Substitutions in a minibinder against an EthD family reductase

The target is an EthD family reductase from Bacteroidota.

Target sequence: MKNSDTSPQFCWTVLYPNHEGATFDFDHYTQTLVPEYVALLGENCVKYEVRKGLATPGALAPAFVCIASFWLTSGEEFRASMADERMKVVMEKIFAFTNIQSIRQFDQVLSGH

Starting binder sequence: HVDIDELRRSQIEFLEKFTRRFLEEHRENAESEAVIAELERRLRMLISFFPDMIPVVKYLNEN

Modelled complex:
Amino acid sequence: MKNSDTSPQFCWTVLYPNHEGATFDFDHYTQTLVPEYVALLGENCVKYEVRKGLATPGALAPAFVCIASFWLTSGEEFRASMADERMKVVMEKIFAFTNIQSIRQFDQVLSGH
Amino acid sequence: HVDIDELRRSQIEFLEKFTRRFLEEHRENAESEAVIAELERRLRMLISFFPDMIPVVKYLNEN
């Protein structure tokens, strides 16, 4: 398939809900796990962000400890990447490093730059 | 187009491999409550991946 548009058309987002006793090693996630994950997504992932939830005035804790977003140009390449055996190994590490059960969502990007 | 049954079979195979590897790595303690609880926690996390990929598959099949 020829792709003549390099702008991201999709976003895959991983959300880590906060709860009492939640543990989340941000240095390991950002310095080791996410880089391995992004390397396997390859050129399909044109941008990513890892965001740390902050407490705001009037709130004791953020609703999400962390939110990671991965912007993609091709859903088919994403599906193929997620079926790769190497990605499954990385996913085992990602599911094991935290006691937070993450929520994941696949989005179509409607606007932005 | 993507076959949802194939995605499901792939996840089942992955979970079977993971379970075997986990139990082999903890062979001498496989009956301890702590090891069993950790296996269950990891399986719950891994199982949630299949429903999350269904929207991706449906989008691809429709477009």
């Amino acid at each position: 398939m020829k792709n003549s548009d390099t702008s991201p058309q999709f976003c895959w987002t991983v959300l880590y809900p906060n709860h009492e006793g939640a543990t989340f090693d941000f240095d390991h996630y950002t310095q080791t796990l996410v880089p391995e994950y992004v390397a396997l997504l390859g050129e399909n992932c044109v941008k990513y962000e890892v965001r740390k939830g902050l407490a705001t005035p009037g709130a004791l804790a953020p609703a999400f400890v962390c939110i990671a977003s991965f912007w993609l140009t091709s859903g088919e390449e994403f599906r193929a990447s997620m079926a790769d055996e190497r990605m499954k190994v990385v996913m085992e590490k990602i599911f094991a490093f935290t006691n937070i059960q993450s929520i994941r969502q696949f989005d179509q990007v409607l606007s932005g730059h | 187009h993507v076959d949802i049954d194939e995605l499901r079979r792939s996840q089942i195979e992955f979970l079977e491999k993971f379970t075997r590897r986990f139990l082999e790595e903890h062979r001498e303690n496989a009956e301890s409550e702590a090891v069993i609880a950790e296996l269950e926690r990891r399986l719950r996390m891994l199982i949630s991946f299949f429903p999350d990929m269904i929207p991706v598959v449906k989008y691809l099949n429709e477009n």

All structures and effects on binding reported here come from computation, not from experiment.

Upon V2L/L46A/S48G/L60H, the complex is predicted to form far less readily than with the starting design, the first incumbent. In that design, binder V2, near the N terminus, lies against target R79. On the binder's second helix, L46 meets target F95, S48 hydrogen bonds to target R104, and L60 covers target G75, E76 and R79. The variant cannot be placed reliably on the target. Lost nonpolar surface and a helix-weakening glycine are plausible causes, but their effects cannot be separated.

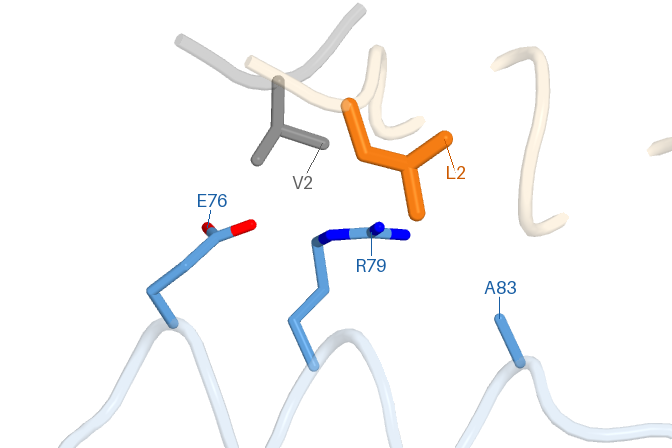
V2L beside target E76, R79 and A83, with the variant overlaid on the earlier pose, the old side chain gray, the new one orange and target residues blue. Dashes in these pictures mark polar contacts in a single prediction; the description keeps to bonds found in a majority of the models.

Logged F14Q/D52E. Predicted affinity for the target: much worsened. F14, on the binder's first helix, rests against target K88 and E92, while D52, on the second, forms a salt bridge with target R104. Glutamine gives up the aromatic face, and glutamate keeps the charge but holds it one carbon farther out. Either could matter, and the variant has no dependable docked structure to tell them apart.

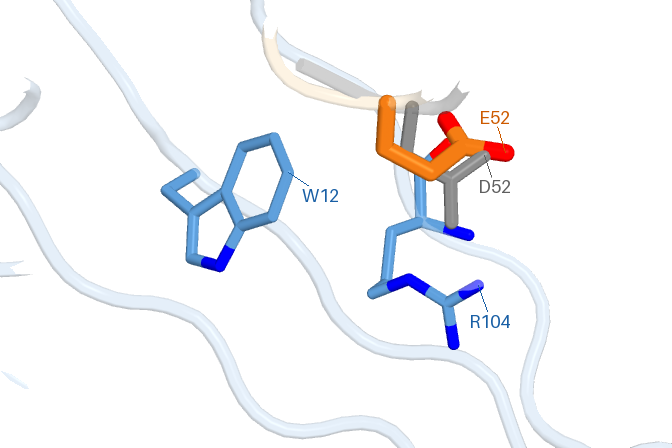
D52E with target W12 and R104.

In the event of R21H/L46F, computed affinity decreases sharply. Binder R21 pairs with target E92, a salt bridge that a short, mostly neutral histidine is unlikely to keep. Phenylalanine at 46 stays hydrophobic but may be too bulky beside target F95. The binding geometry becomes uncertain, so both explanations remain inferences.

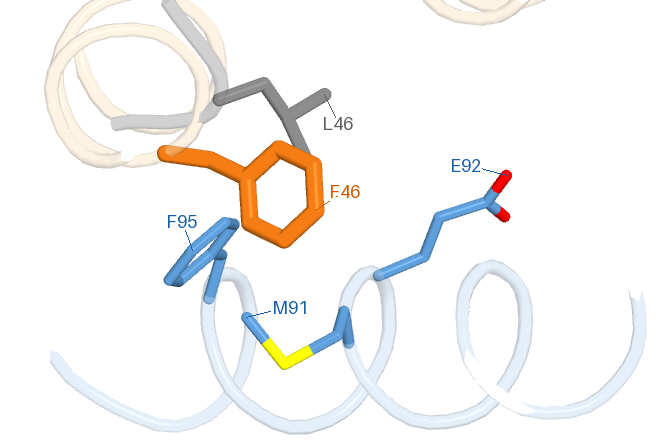
L46F near target M91, E92 and F95, overlaid on the earlier pose.

Carrying R42F/Y59L, the binder forms a modelled interaction far weaker than the incumbent's. Both positions are on its second helix, where R42 touches target A96 and Y59 meets the ring of target F10. One substitution replaces a flexible, charged side chain with a rigid ring, and the other takes a ring away. No trustworthy arrangement of the complex emerges, and neither can be blamed alone.

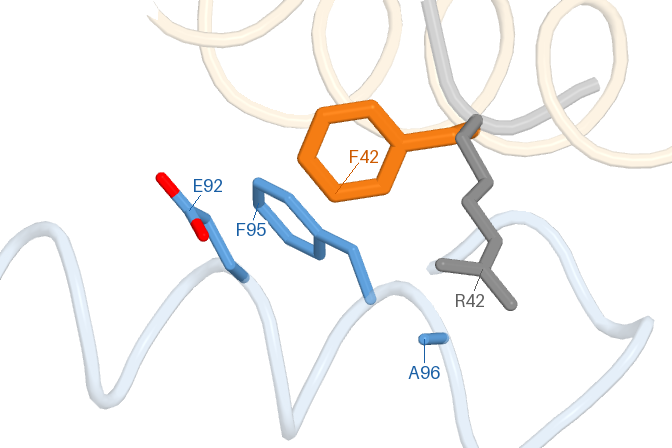
R42F near target E92, F95 and A96, overlaid on the earlier pose.

Against the incumbent, L46Y/M53W is predicted to give a much poorer binder. Binder M53 sits among target W12, F78, R79 and M82, where a flexible methionine can adapt to its neighbors and a broad tryptophan may not fit. Tyrosine also enlarges position 46 beside target F95. The variant finds no convincing placement. Alanine, phenylalanine and tyrosine at 46 all appear in losing variants, which suggests a preference for leucine, though none is tested alone.

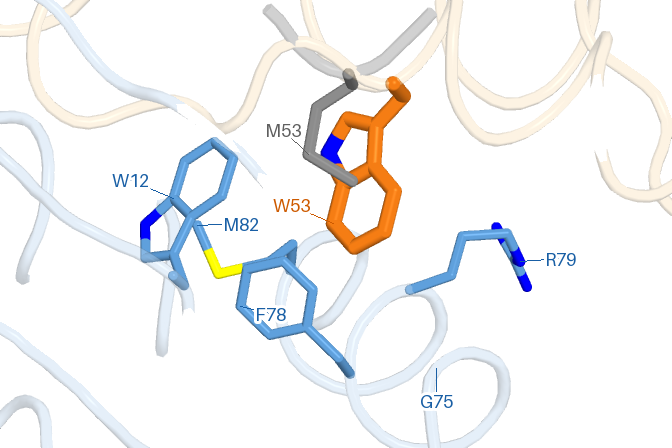
M53W among target W12, G75, F78, R79 and M82, overlaid on the earlier pose.

Upon D52N alone, the modelled complex forms far less readily. Asparagine has nearly the shape of aspartate but lacks the charge needed for the salt bridge with target R104, and this small change is enough to leave the docking unresolved. Since glutamate also appears in a losing variant, binder position 52 may need both a negative charge and a short reach.

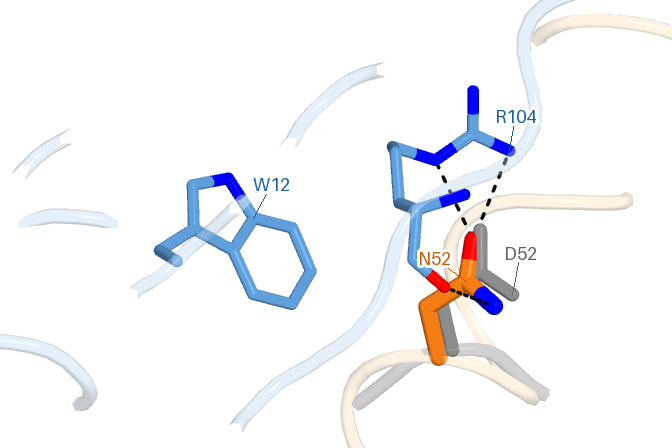
D52N with target W12 and R104.

Logged R21E/V56I/L60R. Computed affinity: greatly worsened. Glutamate at binder position 21 would face target E92, turning attraction into repulsion, and arginine at 60 would bring a positive charge near target R79. Isoleucine adds bulk where V56 already contacts target F78 and F106. Like charges are a reasonable explanation, but the variant yields no reliable complex in which to check it.

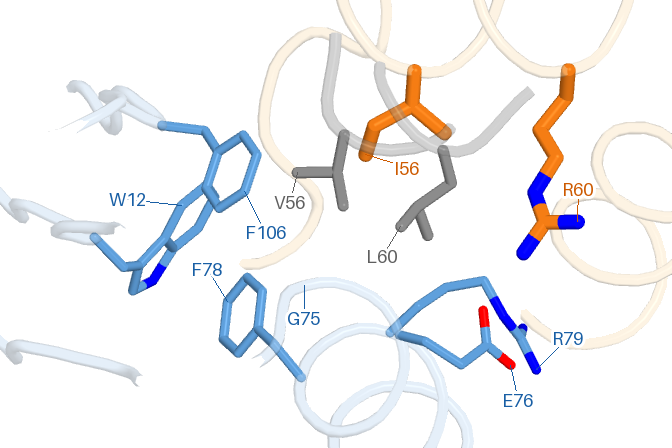
V56I and L60R near target W12, G75, E76, F78, R79 and F106, overlaid on the earlier pose.

In the event of Y59I, predicted affinity falls steeply. The tyrosine lies against target F10, and with isoleucine the binder has no well-defined position on the target. This single substitution agrees with the earlier variant containing Y59L. A compact aliphatic side chain probably cannot replace the reach and flat face of a ring here.

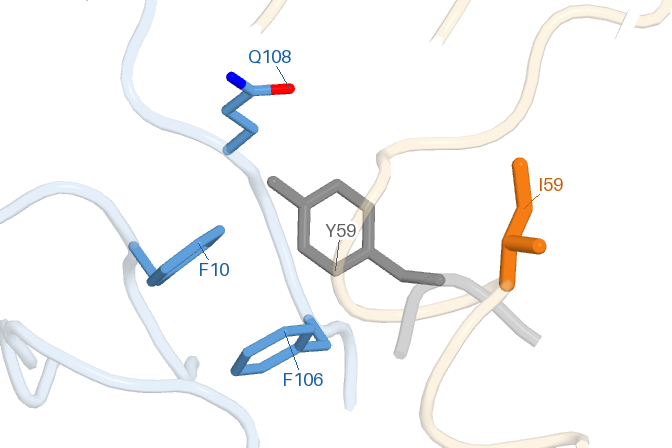
Y59I with target F10, F106 and Q108.

Carrying P55R/Y59W, the binder forms a predicted interaction stronger than the incumbent's, and this variant takes its place. W59 keeps the contact with target F10 and extends to F106, as suits a larger ring on an aromatic patch. P55 only grazes target F106 and R55 makes no persistent contact, though removing a proline may steady the second helix. The two share the credit. Elsewhere, binder V2 reaches target A83, and binder F18 and R42 reach target F95. Binder R41 loses its hydrogen bond to the backbone of target T98, while binder M45 and M53 leave target Q101 and F78, respectively.

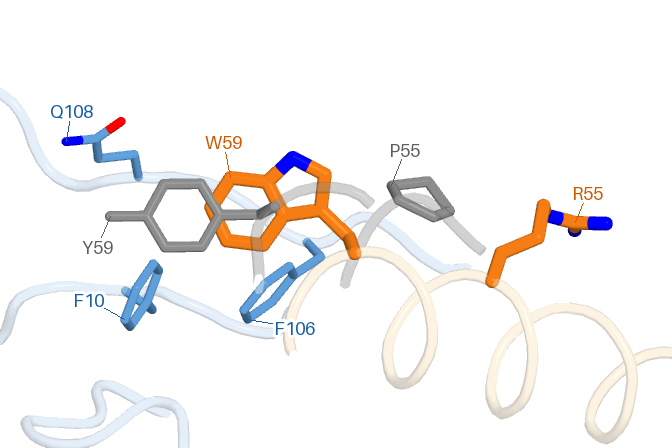
Y59W and P55R with target F10, F106 and Q108.

Against the new incumbent, R42M/F49E is expected to give a far poorer binder. Binder R42 now rests on target F95, and F49 on target M91 and R104. Glutamate could in principle pair with R104, but it would also put a charge beside the nonpolar M91, where shedding water is costly. Methionine removes the charge at 42. With no credible bound structure, the cause stays open.

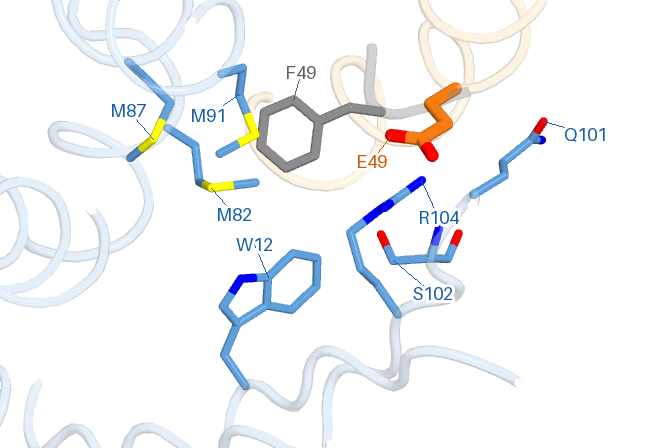
F49E near target W12, M82, M87, M91, Q101, S102 and R104, overlaid on the earlier pose.

Upon L60Y, the complex is computed to form much less readily. In the incumbent, binder L60 fits against target G75, R79 and F106, with a backbone hydrogen bond to R79. Tyrosine alone is enough to make the placement unreliable. Together with the variants containing histidine and arginine here, this suggests a snug site suited to a medium-sized aliphatic side chain.

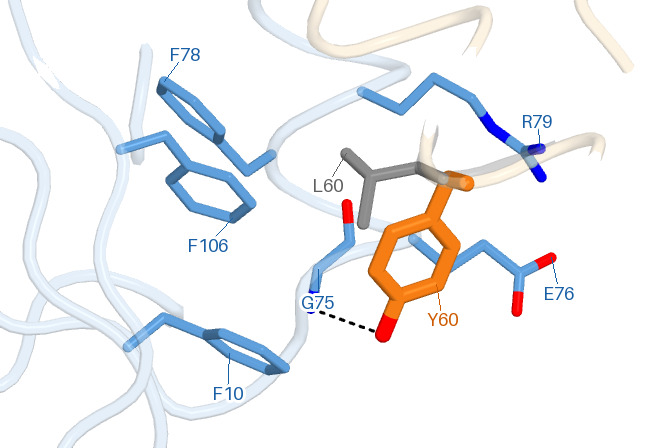
L60Y with target F10, G75, E76, F78, R79 and F106.

Logged V2K/R41D/R42V/W59Y. Expected affinity: far worse. Binder V2 contacts target R79 and A83, so lysine would sit near another positive charge. R41 merely brushes target F95, T98 and N99, while R42 leans on F95, which a short valine may not reach. Returning to tyrosine at 59 probably forfeits the contact with target F106. The docking is again uncertain, and the loss belongs to the set as a whole.

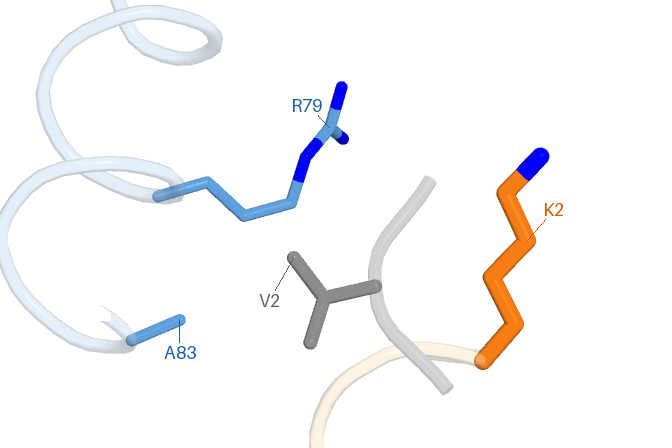
V2K near target R79 and A83, overlaid on the earlier pose.

In the event of E31G/S48D/F49Q, predicted affinity increases, and the variant becomes the incumbent. Binder S48 touches target Q101 and has a backbone hydrogen bond to target R104. D48 stays against Q101, hydrogen bonds to it and forms a salt bridge with R104. Q49 remains beside R104 and trades target M91 for F95, so position 49 need not be aromatic, and a neutral amide may suit it better than the glutamate tried earlier. Binder loop position 31 has no lasting contact either way.

The new salt bridge is an appealing explanation, but it is not isolated. Binder K17 also pairs with target E85, and binder M45 and D52 gain target Q101 and W12, respectively. The recently acquired contacts of binder V2, F18 and R42 drop away.

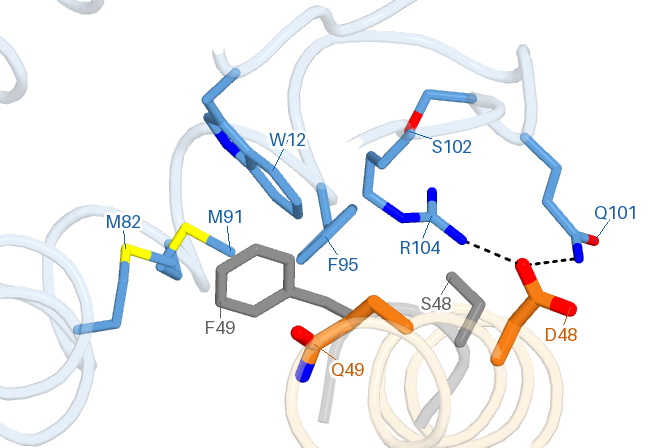
F49Q and S48D with target W12, M82, M91, F95, Q101, S102 and R104.

Carrying E40R, the binder forms a modelled interaction stronger than the incumbent's, and the substitution is kept. Neither glutamate nor arginine at this second-helix position holds a contact with the target. Binder F18 and R42 return to target F95 as binder Q49 leaves it. The effect is presumably indirect, and the contacts do not explain how the charge reversal produces it.

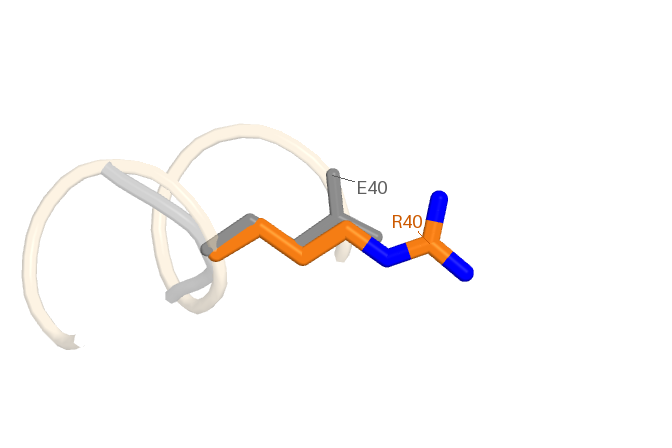
E40R, with no target residue close enough to be drawn.

Against the incumbent, K17E/R41K/P51A/V57I is predicted to give a better binder, and all four substitutions carry forward. Binder V57 touches target R79, whereas the longer I57 also reaches M82 and A83. E17 gives up the salt bridge from K17 to target E85, which is evidently dispensable in this combination. K41 only skims target N99. Position 51 makes no sustained contact, but alanine may favor the helix more than proline does.

Binder S10 gains a hydrogen bond to target E85, and binder V2 and F14 pick up target A83 and V89, respectively. Binder D52 loses target W12, and binder M53 is without its contact to target F78. Wider coverage at 57 may contribute, though no variant tests it alone.

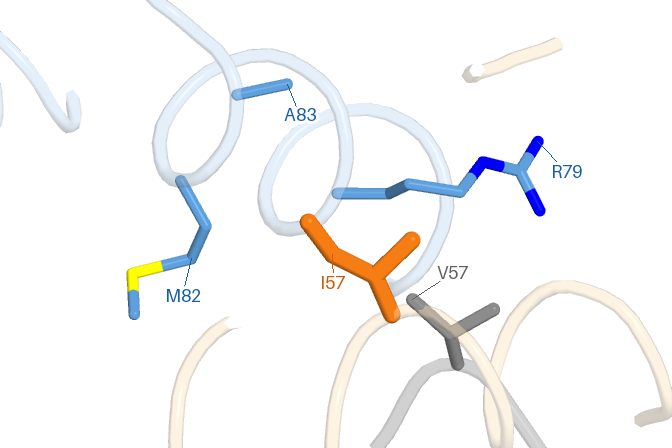
V57I with target R79, M82 and A83.

Upon R21K/M53I/V56L/I57S, the predicted complex forms far less readily. Binder K21 scarcely reaches target E92, where arginine makes a salt bridge. I53 keeps target M82 but loses M91, L56 exchanges target W12 for R79, and S57 retains target R79 without M82 or A83. Binder L46 and D52 gain target E92 and W12, but binder V2 leaves target A83, W59 leaves target F10, and L60 loses its backbone hydrogen bond. Thinner hydrophobic coverage and the missing salt bridge probably both count.

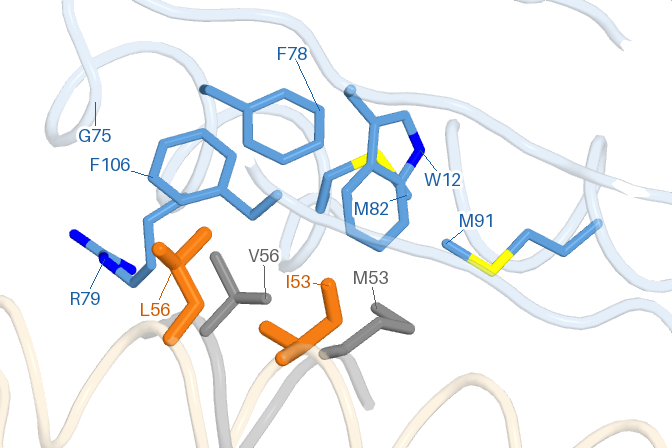
V56L and M53I with target W12, G75, F78, R79, M82, M91 and F106.

Logged R42Y/M45S. Modelled affinity: much worsened. Binder Y42 meets target F95 as arginine does. M45 spans target I94, F95 and Q101, while S45 keeps F95 and hydrogen bonds to Q101 but no longer reaches I94. Binder D48 loses its close fit against target Q101 and its backbone hydrogen bond to R104, and binder L7 replaces I57 at target A83. The new hydrogen bond seems a poor exchange for methionine's nonpolar surface, although Y42 may share the blame.

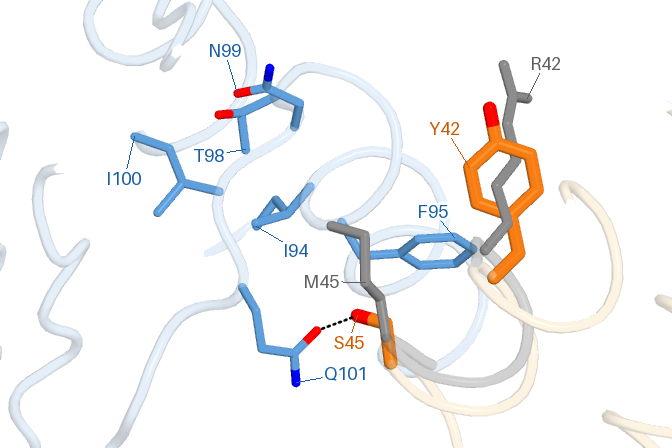
M45S and R42Y with target I94, F95, T98, N99, I100 and Q101.

The best design overall is the incumbent reached with K17E/R41K/P51A/V57I, which also carries P55R/Y59W, E31G/S48D/F49Q and E40R. It is predicted to bind far better than the starting design, and its interface is modelled with confidence.

Final binder sequence: HVDIDELRRSQIEFLEEFTRRFLEEHRENAGSEAVIAELRKRLRMLIDQFADMIRVIKWLNEN

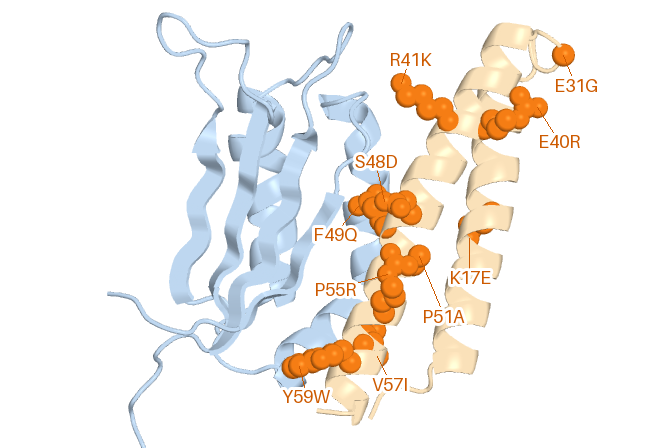
The whole final complex, with the target pale blue, the binder pale orange and side chains that differ from the start shown as orange spheres.

For this target, the predictions favor a closely fitted hydrophobic face along the binder's second helix. It uses M45 and L46 at target F95, F50 and M53 at target M91, V56 at target W12, F78 and F106, and I57 at target R79, M82 and A83. Position 59 favors a large aromatic ring across target F10 and F106, while position 60 favors leucine beside target G75 and R79. From the first helix, binder F14 and F18 cover the target helix bearing K88, E92 and F95.

The favored polar groups complement the target's charges. Aspartates at binder positions 48 and 52 pair with target R104, with a neutral glutamine at 49 alongside, and arginine at binder position 21 pairs with target E92. Binder R42 stays against target F95, and every variant replacing it fares worse.

Single substitutions argue most directly against removing the charge at 52, putting isoleucine in place of the ring at 59, or putting tyrosine at 60. Combined substitutions suggest, less firmly, avoiding like charges opposite target E92 and R79, rings at 46 and 53, and small polar side chains at 45 and 57. Positions away from the interface also deserve attention, since arginine at 40 improves predicted binding without a steady contact of its own.